Scientist: The target is a bacterial rubrerythrin diiron-binding domain-containing protein, with this sequence: MAGAICMNVLKFQIKLAYRVELFGTGFYRGLSKQYNTKYPDLTKMLDHAAAQEYGHSKLFSACYSGLFNKKLGGEKFWLGFGFCQSYFLFVLPVSLKLKLARITELLAVKQFERDLAAGAKNKYIDIVKRIIQDEKDHAEICNKWKKS

The starting minibinder is: FLAFLYFAITYALMPILQKLMKFDDSLQKAMEEIEYDSDLSEEEKRERRRRLKKASKKVQKIIMIIVKILQFLL

In silico complex, binder last:
Amino acid sequence: MAGAICMNVLKFQIKLAYRVELFGTGFYRGLSKQYNTKYPDLTKMLDHAAAQEYGHSKLFSACYSGLFNKKLGGEKFWLGFGFCQSYFLFVLPVSLKLKLARITELLAVKQFERDLAAGAKNKYIDIVKRIIQDEKDHAEICNKWKKS
Amino acid sequence: FLAFLYFAITYALMPILQKLMKFDDSLQKAMEEIEYDSDLSEEEKRERRRRLKKASKKVQKIIMIIVKILQFLL
């Protein structure tokens, strides 16, 4: 019971992280394209965040393949979903779009913090330690740009 | 809309599952500790173990429901 459920939890952790990173990649790319002329300083921040999140998705995909001998699918779907979601919100001011991104980033950060606090030692945890500060920085884009 | 709902649901279910698994582990440890408690009679040990086992069975059923939901979503 416990061993099989623990492996299911690890699969859930990695899949969720993979999907949210790809969604975020697409979302930031979509926002960058929308504002590349109007707010070039913002698009620099968004392009940097998108590149980091895409790299994170590759780390989680490789982790899953190494642990479970299965390749995670759906990269184009989650990238597209995030990209389209940024445009679906086109009626909202950019500050509100960035605040929505903050909410999603903070959900992921809280789960990463819970996973770190659980004390497990595995490849997934090694990745989380490397990347969690990047996600915290992404959550603050709305605050950093607003002040500048 | 659906993306934020999807992540809200999955990020809500994950900690609930993890907390329930921790709680069940605590129940298992409590049942083990009863066996070594020299202050309890054998009848008291059996009764306390029975109550803990009943609670653990209920918790395990809820855990399995959440696992099935997450398997569907993920």

Colleague: Every structure and effect here comes from computational prediction, not measurement.

Scientist: The first round changes the binder's Met14 to Glu, Pro15 to Gln and Leu17 to Met. Is that a gain, a loss or neutral for binding?

Colleague: A predicted loss. Originally, Met14 lies against the target's Phe12 and Gln13, Pro15 against its Arg114, and Leu17 against its Val9 and Phe12. The variant cannot be placed reliably. A charge beside the target's Phe12 may be costly, but the mutations aren't tested separately.

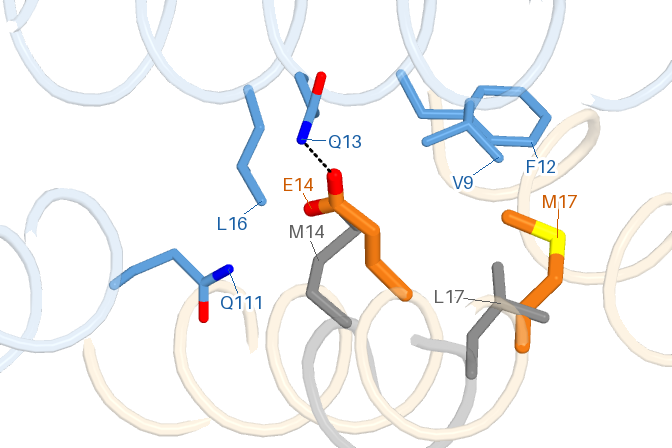
Met14 to Glu and Leu17 to Met near the target's Val9, Phe12 and Gln13, with old side chains gray, new ones orange and target residues blue. In every panel, a dashed line is a polar contact in that particular model; some don't hold up in repeat predictions, and the text doesn't count them.

Scientist: Back on the starting design, do Ala3 to Gly, Met14 to Val and Leu74 to Ala sacrifice binding strength?

Colleague: Yes, a great deal in the prediction, leaving no trustworthy bound structure. Ala3 normally touches the target's Phe23 and Phe81, while Leu74, the binder's last residue, nestles among the target's Phe12, Lys15, Leu16 and Arg19. Each mutation shrinks a side chain, probably removing useful nonpolar surface.

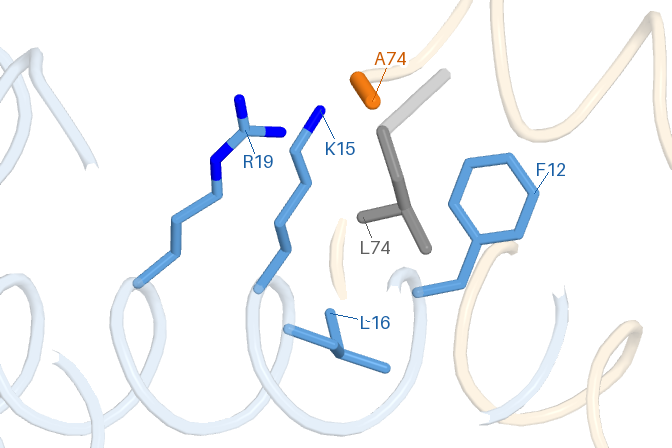
Leu74 to Ala beside the target's Phe12, Lys15, Leu16 and Arg19.

Scientist: How would you describe the impact of Phe7 to Leu, Pro15 to Glu and Leu74 to Gln?

Colleague: Strongly negative, most likely, with the binding position uncertain. In the current lead, Phe7 in the first helix sits among the target's Leu16, Arg19, Val20, Phe23 and Trp78. Leucine may underfill that pocket, and the other mutations make nonpolar contact residues polar.

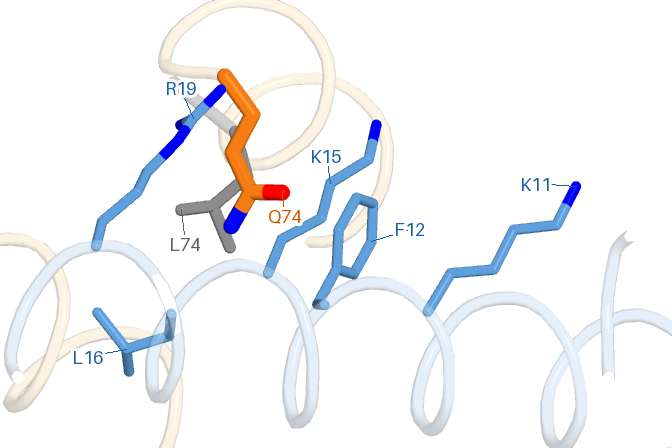
Leu74 to Gln near the target's Phe12, Lys15 and Arg19.

Scientist: With Tyr11 to His and Gln60 to Arg, does the binder hold on more tightly?

Colleague: Seemingly not; its predicted grip loosens. Tyr11 spans the target's Leu16, Val20, Leu107, Ala108 and Gln111, whereas the smaller histidine keeps only Leu16 and Gln111. In the second helix, Arg60 gives up glutamine's contact with the target's Met1. The binder's Phe4 also loses its packing, so the cost may be shared.

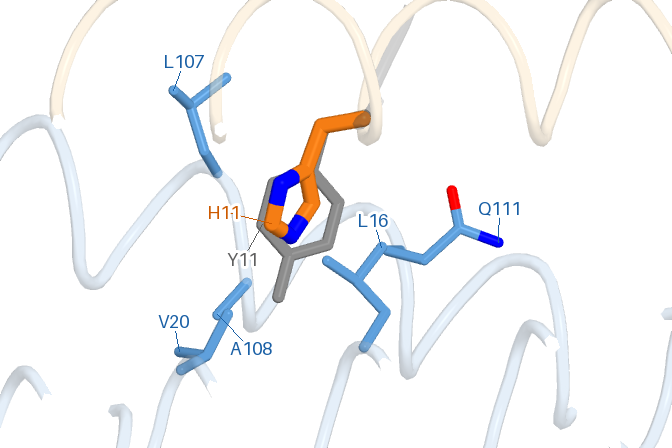
Tyr11 to His among the target's Leu16, Val20, Leu107, Ala108 and Gln111.

Scientist: Which way does binding move with Pro15 to Ile, Ile63 to Phe and Leu70 to Val?

Colleague: Downward, as modelled. Ile15 still meets the target's Arg114, Val70 still meets its Phe12, and Phe63 extends beyond its Ile5 to Met1 and Val9. However, the binder's Phe4 loses its packing and Tyr11 leaves the target's Leu107. Added bulk in one place may unsettle the fit elsewhere.

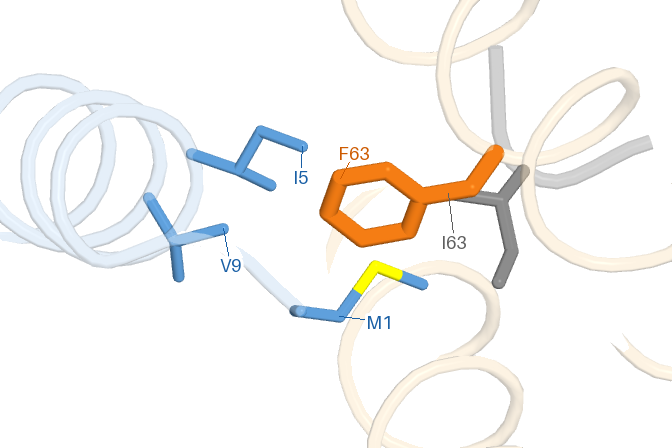
Ile63 to Phe beside the target's Met1, Ile5 and Val9.

Scientist: Would you label Phe4 to Met, Thr10 to Ile and Leu70 to Phe a gain, a loss or neutral?

Colleague: Neutral, by prediction. Met4 only grazes the target's Gln85 and Leu100, where phenylalanine rests. Ile10 keeps the contact with the target's Leu16, and Phe70 with its Phe12. These sites may tolerate other hydrophobic residues, though opposing effects could cancel. The current lead stays.

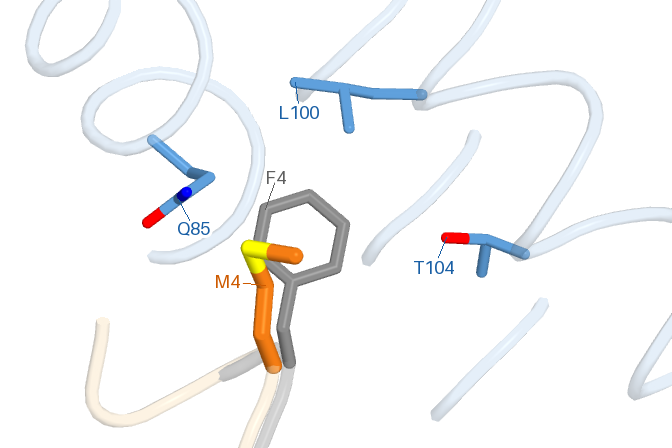
Phe4 to Met near the target's Gln85, Leu100 and Thr104.

Scientist: Do Phe1 to Leu, Thr10 to Trp and Gln18 to Leu cost binding strength?

Colleague: Yes, predicted strength falls sharply, and no dependable complex emerges. Gln18 hydrogen-bonds to the target's Gln111 and Asp115, which leucine's side chain cannot do. Tryptophan might also crowd the target's Leu16. Phe1 bonds to the target's Gln85 through its backbone, so that swap is harder to judge.

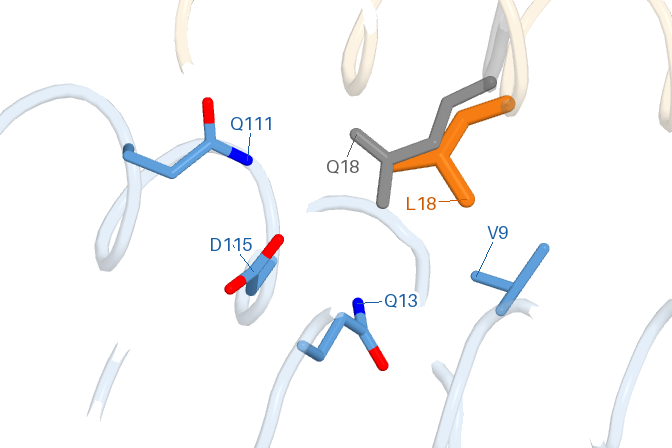
Gln18 to Leu near the target's Gln111 and Asp115.

Scientist: What is the impact of Thr10 to Leu, Pro15 to Ala and Asp39 to Ser?

Colleague: Positive, most likely, and this becomes the current lead. Leu10 and Ala15 keep their predecessors' contacts with the target's Leu16 and Arg114, while loop position 39 has no steady contact either way. Leucine offers more nonpolar surface than threonine, and alanine restores the backbone hydrogen-bond donor that proline lacks within a helix. Either might help, but the contacts, with more lost than gained elsewhere, don't explain the improvement.

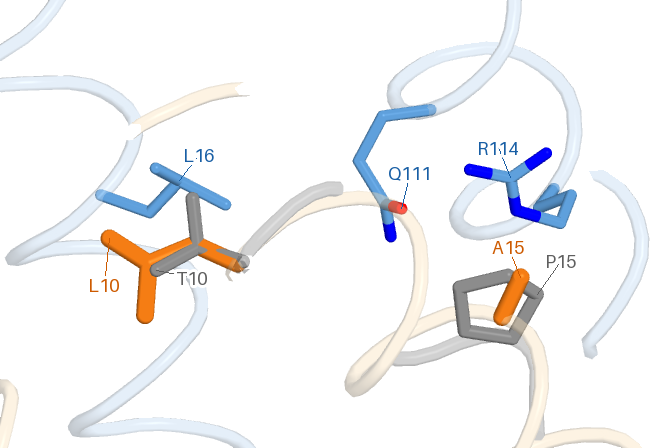
Pro15 to Ala and Thr10 to Leu near the target's Leu16, Gln111 and Arg114.

Scientist: From that lead, do Phe7 to Val, Ala15 to Ile and Leu73 to Phe tighten the hold?

Colleague: Seemingly not; the modelled grip is far looser. Val7 reaches only the target's Val20, leaving most of phenylalanine's pocket untouched. Ile15 still meets the target's Arg114, and Phe73 keeps a backbone hydrogen bond to its Arg19. The binder's Gln18 also loses its bond to the target's Asp115, but the emptied pocket is the main suspect.

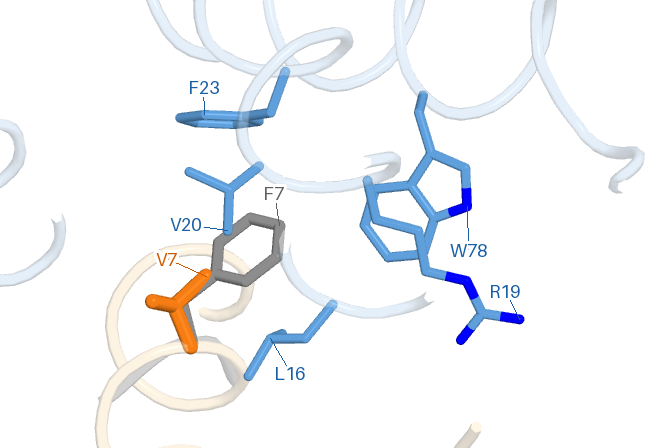
Phe7 to Val among the target's Leu16, Arg19, Val20, Phe23 and Trp78.

Scientist: In which direction do Ala3 to Ile, Gln18 to Met and Met21 to Ser take binding?

Colleague: Downward: predicted binding deteriorates. Ile3 adds the target's Trp78 and Gln85 to alanine's partners. But Met18 trades glutamine's hydrogen bonds for glancing contacts, and Ser21 hardly reaches the target's Ile5, where methionine covers both Ile5 and Val9. Those losses plausibly outweigh the extra packing.

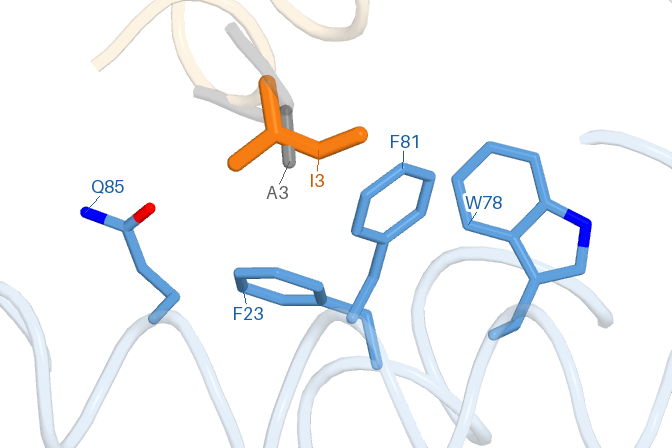
Ala3 to Ile beside the target's Phe23, Trp78, Phe81 and Gln85.

Scientist: Is Phe7 to Leu with Ala15 to Ile a gain, a loss or neutral?

Colleague: A large predicted loss. Leu7 retains the target's Val20 and Phe23 but misses its Leu16, Arg19 and Trp78, suggesting that hydrophobicity cannot replace a broad ring. Ile15 keeps alanine's contact with the target's Arg114, though it may share the blame.

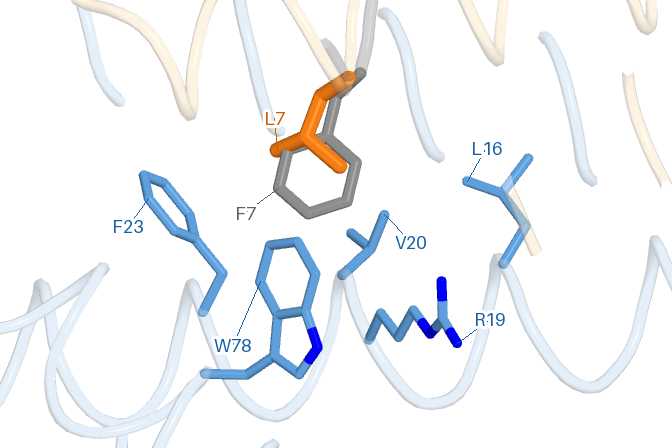
Phe7 to Leu among the target's Leu16, Arg19, Val20, Phe23 and Trp78.

Scientist: Do Phe7 to Val, Gln18 to Phe and Leu70 to Gln sacrifice strength?

Colleague: Yes, predicted strength drops steeply, and the binder's placement is unclear. This removes the ring at 7 and the hydrogen-bonding amide at 18, and makes position 70 polar where leucine rests on the target's Phe12. Any of these could contribute.

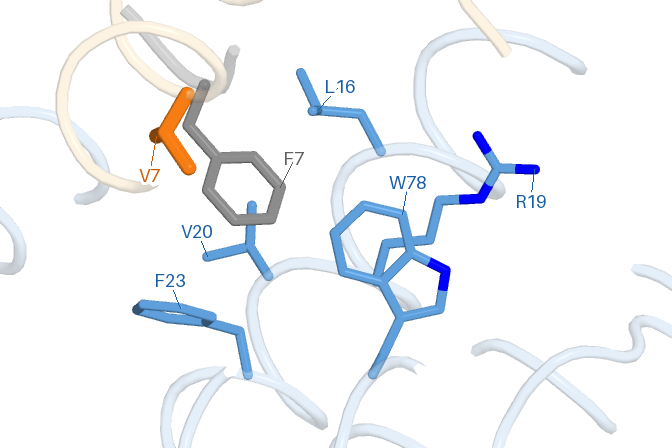
Phe7 to Val near the target's Val20, Phe23 and Trp78.

Scientist: How would you describe the effect of Tyr11 to Arg, Ala15 to Pro and Met21 to Ala?

Colleague: Very negative, most likely. Arg11 keeps the target's Ala108 and Gln111 but loses its Leu16 and Leu107, nonpolar partners probably better suited to a ring. Pro15 only brushes the target's Arg114, and Ala21 no longer reaches its Val9. The binder's Gln18 and Phe1 also lose their hydrogen bonds, hinting that the first helix sits differently.

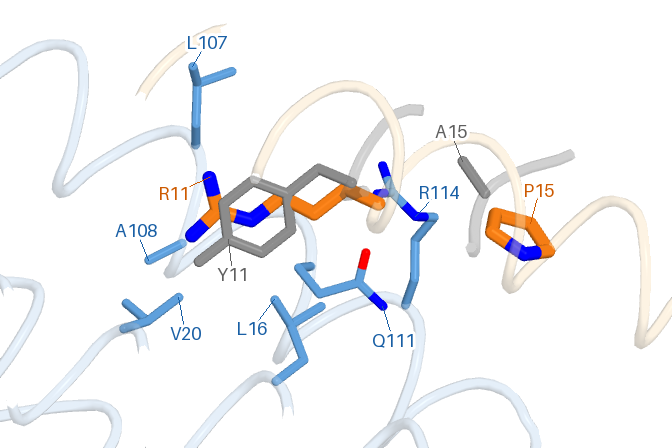
Tyr11 to Arg and Ala15 to Pro near the target's Leu16, Leu107, Gln111 and Arg114.

Scientist: Does the variant with Phe7 to Val, Tyr11 to Phe and Leu17 to Ser hold on more tightly?

Colleague: Seemingly not; its computed grip is much weaker, with no reliable arrangement on the target. Valine again shrinks position 7, and polar serine replaces the leucine touching the target's Val9. With those alongside, this says little about whether Tyr11 needs its hydroxyl.

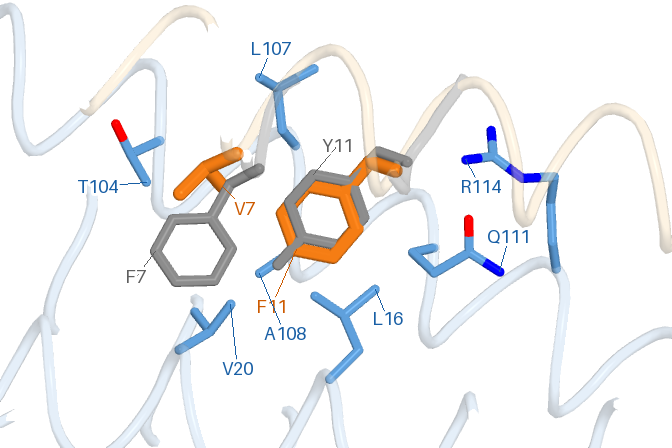
Tyr11 to Phe and Phe7 to Val near the target's Leu16, Val20, Leu107 and Gln111.

Scientist: Which way does binding go with Phe7 to Met and Leu73 to Tyr?

Colleague: Downward in the prediction, though less steeply than in the rounds with leucine or valine at 7. Met7 touches the target's Val20 and Phe23 but loses its Leu16, Arg19 and Trp78. Tyr73 preserves the backbone bond to the target's Arg19, so the missing ring is the likelier cause.

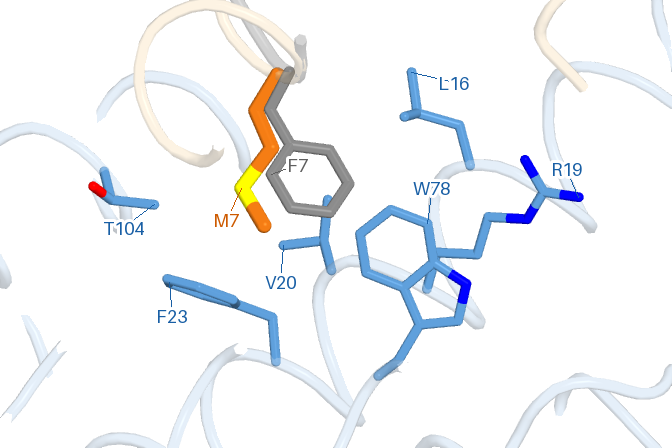
Phe7 to Met among the target's Leu16, Arg19, Val20, Phe23 and Trp78.

Scientist: How would you label Phe7 to Arg with Leu70 to Ala?

Colleague: A major predicted loss, without a credible bound structure. Arginine would bring positive charge into a largely hydrophobic pocket beside the target's own Arg19. Alanine would also offer the target's Phe12 less cover than leucine does.

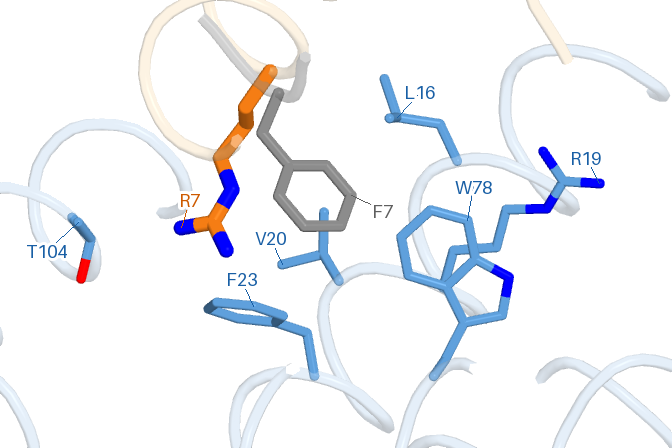
Phe7 to Arg near the target's Leu16, Arg19, Phe23 and Trp78.

Scientist: Do Gln71 to Ile and Leu74 to Asn give up binding strength?

Colleague: Yes, much of it by prediction, and the docking is uncertain. Both original residues touch the target's Phe12, and Leu74 also lies along its Lys15 and Arg19, hydrogen-bonding to them through the backbone. Asparagine keeps that backbone, so nonpolar bulk probably matters. That fits the rounds with alanine and glutamine at 74, although none isolates the position.

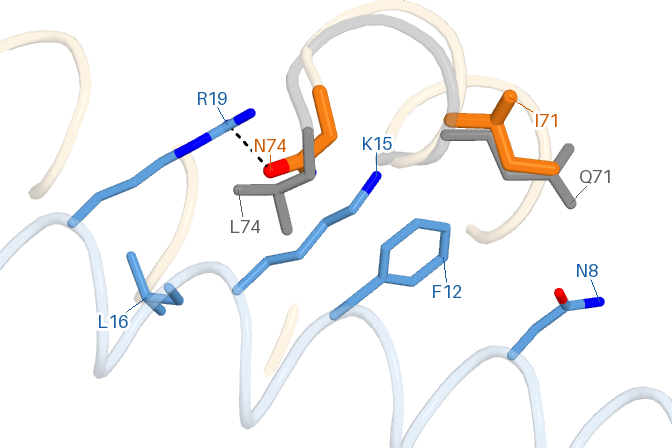
Leu74 to Asn and Gln71 to Ile near the target's Phe12, Lys15 and Arg19.

Scientist: What impact do Phe4 to Tyr, Tyr11 to His and Met64 to Arg have?

Colleague: Negligible, most likely, so the current lead stays. Tyr4 settles against the target's Gln85, whereas this lead's Phe4 only skims its Thr104. Arg64 loses methionine's contacts with the target's Met1 and Ile5. His11 loses the target's Ala108 but keeps its Leu16, Gln111 and, unlike earlier, Leu107. Histidine's cost may depend on its surroundings or be offset here.

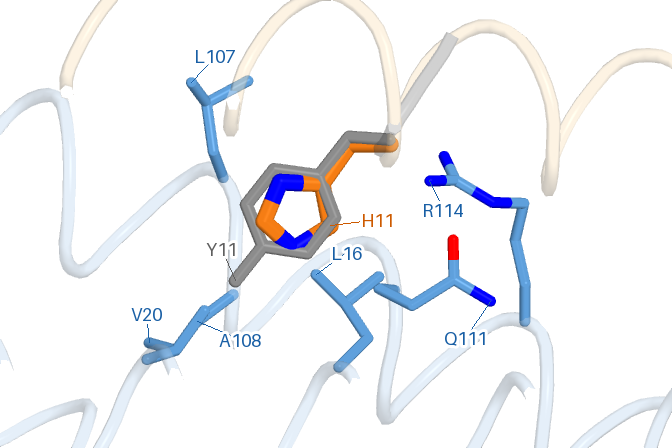
Tyr11 to His among the target's Leu16, Leu107, Ala108 and Gln111.

Scientist: With Ala3 to Pro and Val67 to Ile, is the hold tighter?

Colleague: Seemingly yes, in the prediction, and both mutations are kept. Pro3 retains alanine's contacts with the target's Phe23 and Phe81, and proline is generally comfortable at the start of a helix. Ile67 keeps the target's Asn8 and Phe12 and, being slightly larger than valine, also reaches its Ile5. The binder's Phe4 now meets the target's Phe23. Snugger packing is plausible, but neither mutation can take sole credit.

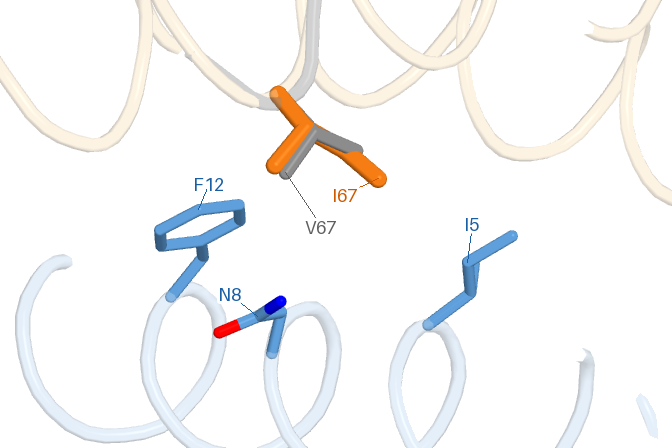
Val67 to Ile beside the target's Ile5, Asn8 and Phe12.

Scientist: Which design is best overall?

Colleague: That one, carrying Ala3 to Pro, Thr10 to Leu, Pro15 to Ala, Asp39 to Ser and Val67 to Ile. It is predicted to bind far better than the start, with a confidently modelled interface. Its sequence is: FLPFLYFAILYALMAILQKLMKFDDSLQKAMEEIEYDSSLSEEEKRERRRRLKKASKKVQKIIMIIIKILQFLL

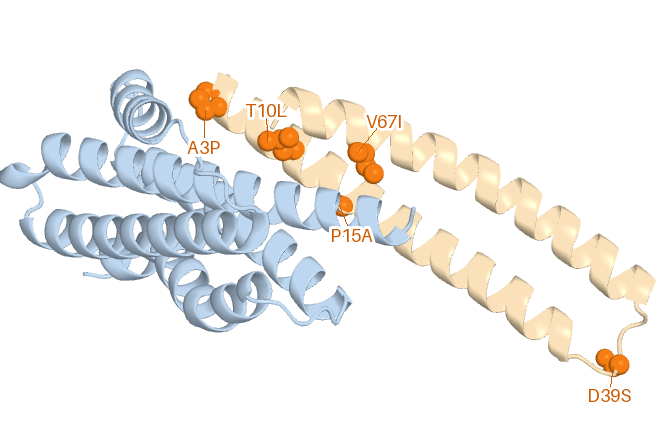
The final complex, with the target pale blue, the binder pale orange and side chains that differ from the start as orange spheres.

Scientist: What does this target want from a binder?

Colleague: The predictions favor two largely hydrophobic helices with a few well-placed hydrogen bonds. On the binder's first helix, they favor Phe7 filling the pocket by the target's Val20, Phe23 and Trp78, a ring at 11 by its Leu16 and Leu107, and Gln18 bonding to its Gln111 and Asp115. Nonpolar residues at 14, 17 and 21 cover the target's Ile5, Val9 and Phe12, while Pro3, Leu10 and Ala15 appear together in the best design.

From the second helix onward, they favor Ile67 and a sizeable hydrophobic residue at 70 around the target's Phe12, with Leu74 against its Lys15 and Arg19.

Since mutations come in groups, each preference is an inference. The predictions argue against smaller or charged residues at 7, arginine at 11, nonpolar ones at 18, isoleucine at 15, and small or polar ones at 21, 70 and 74.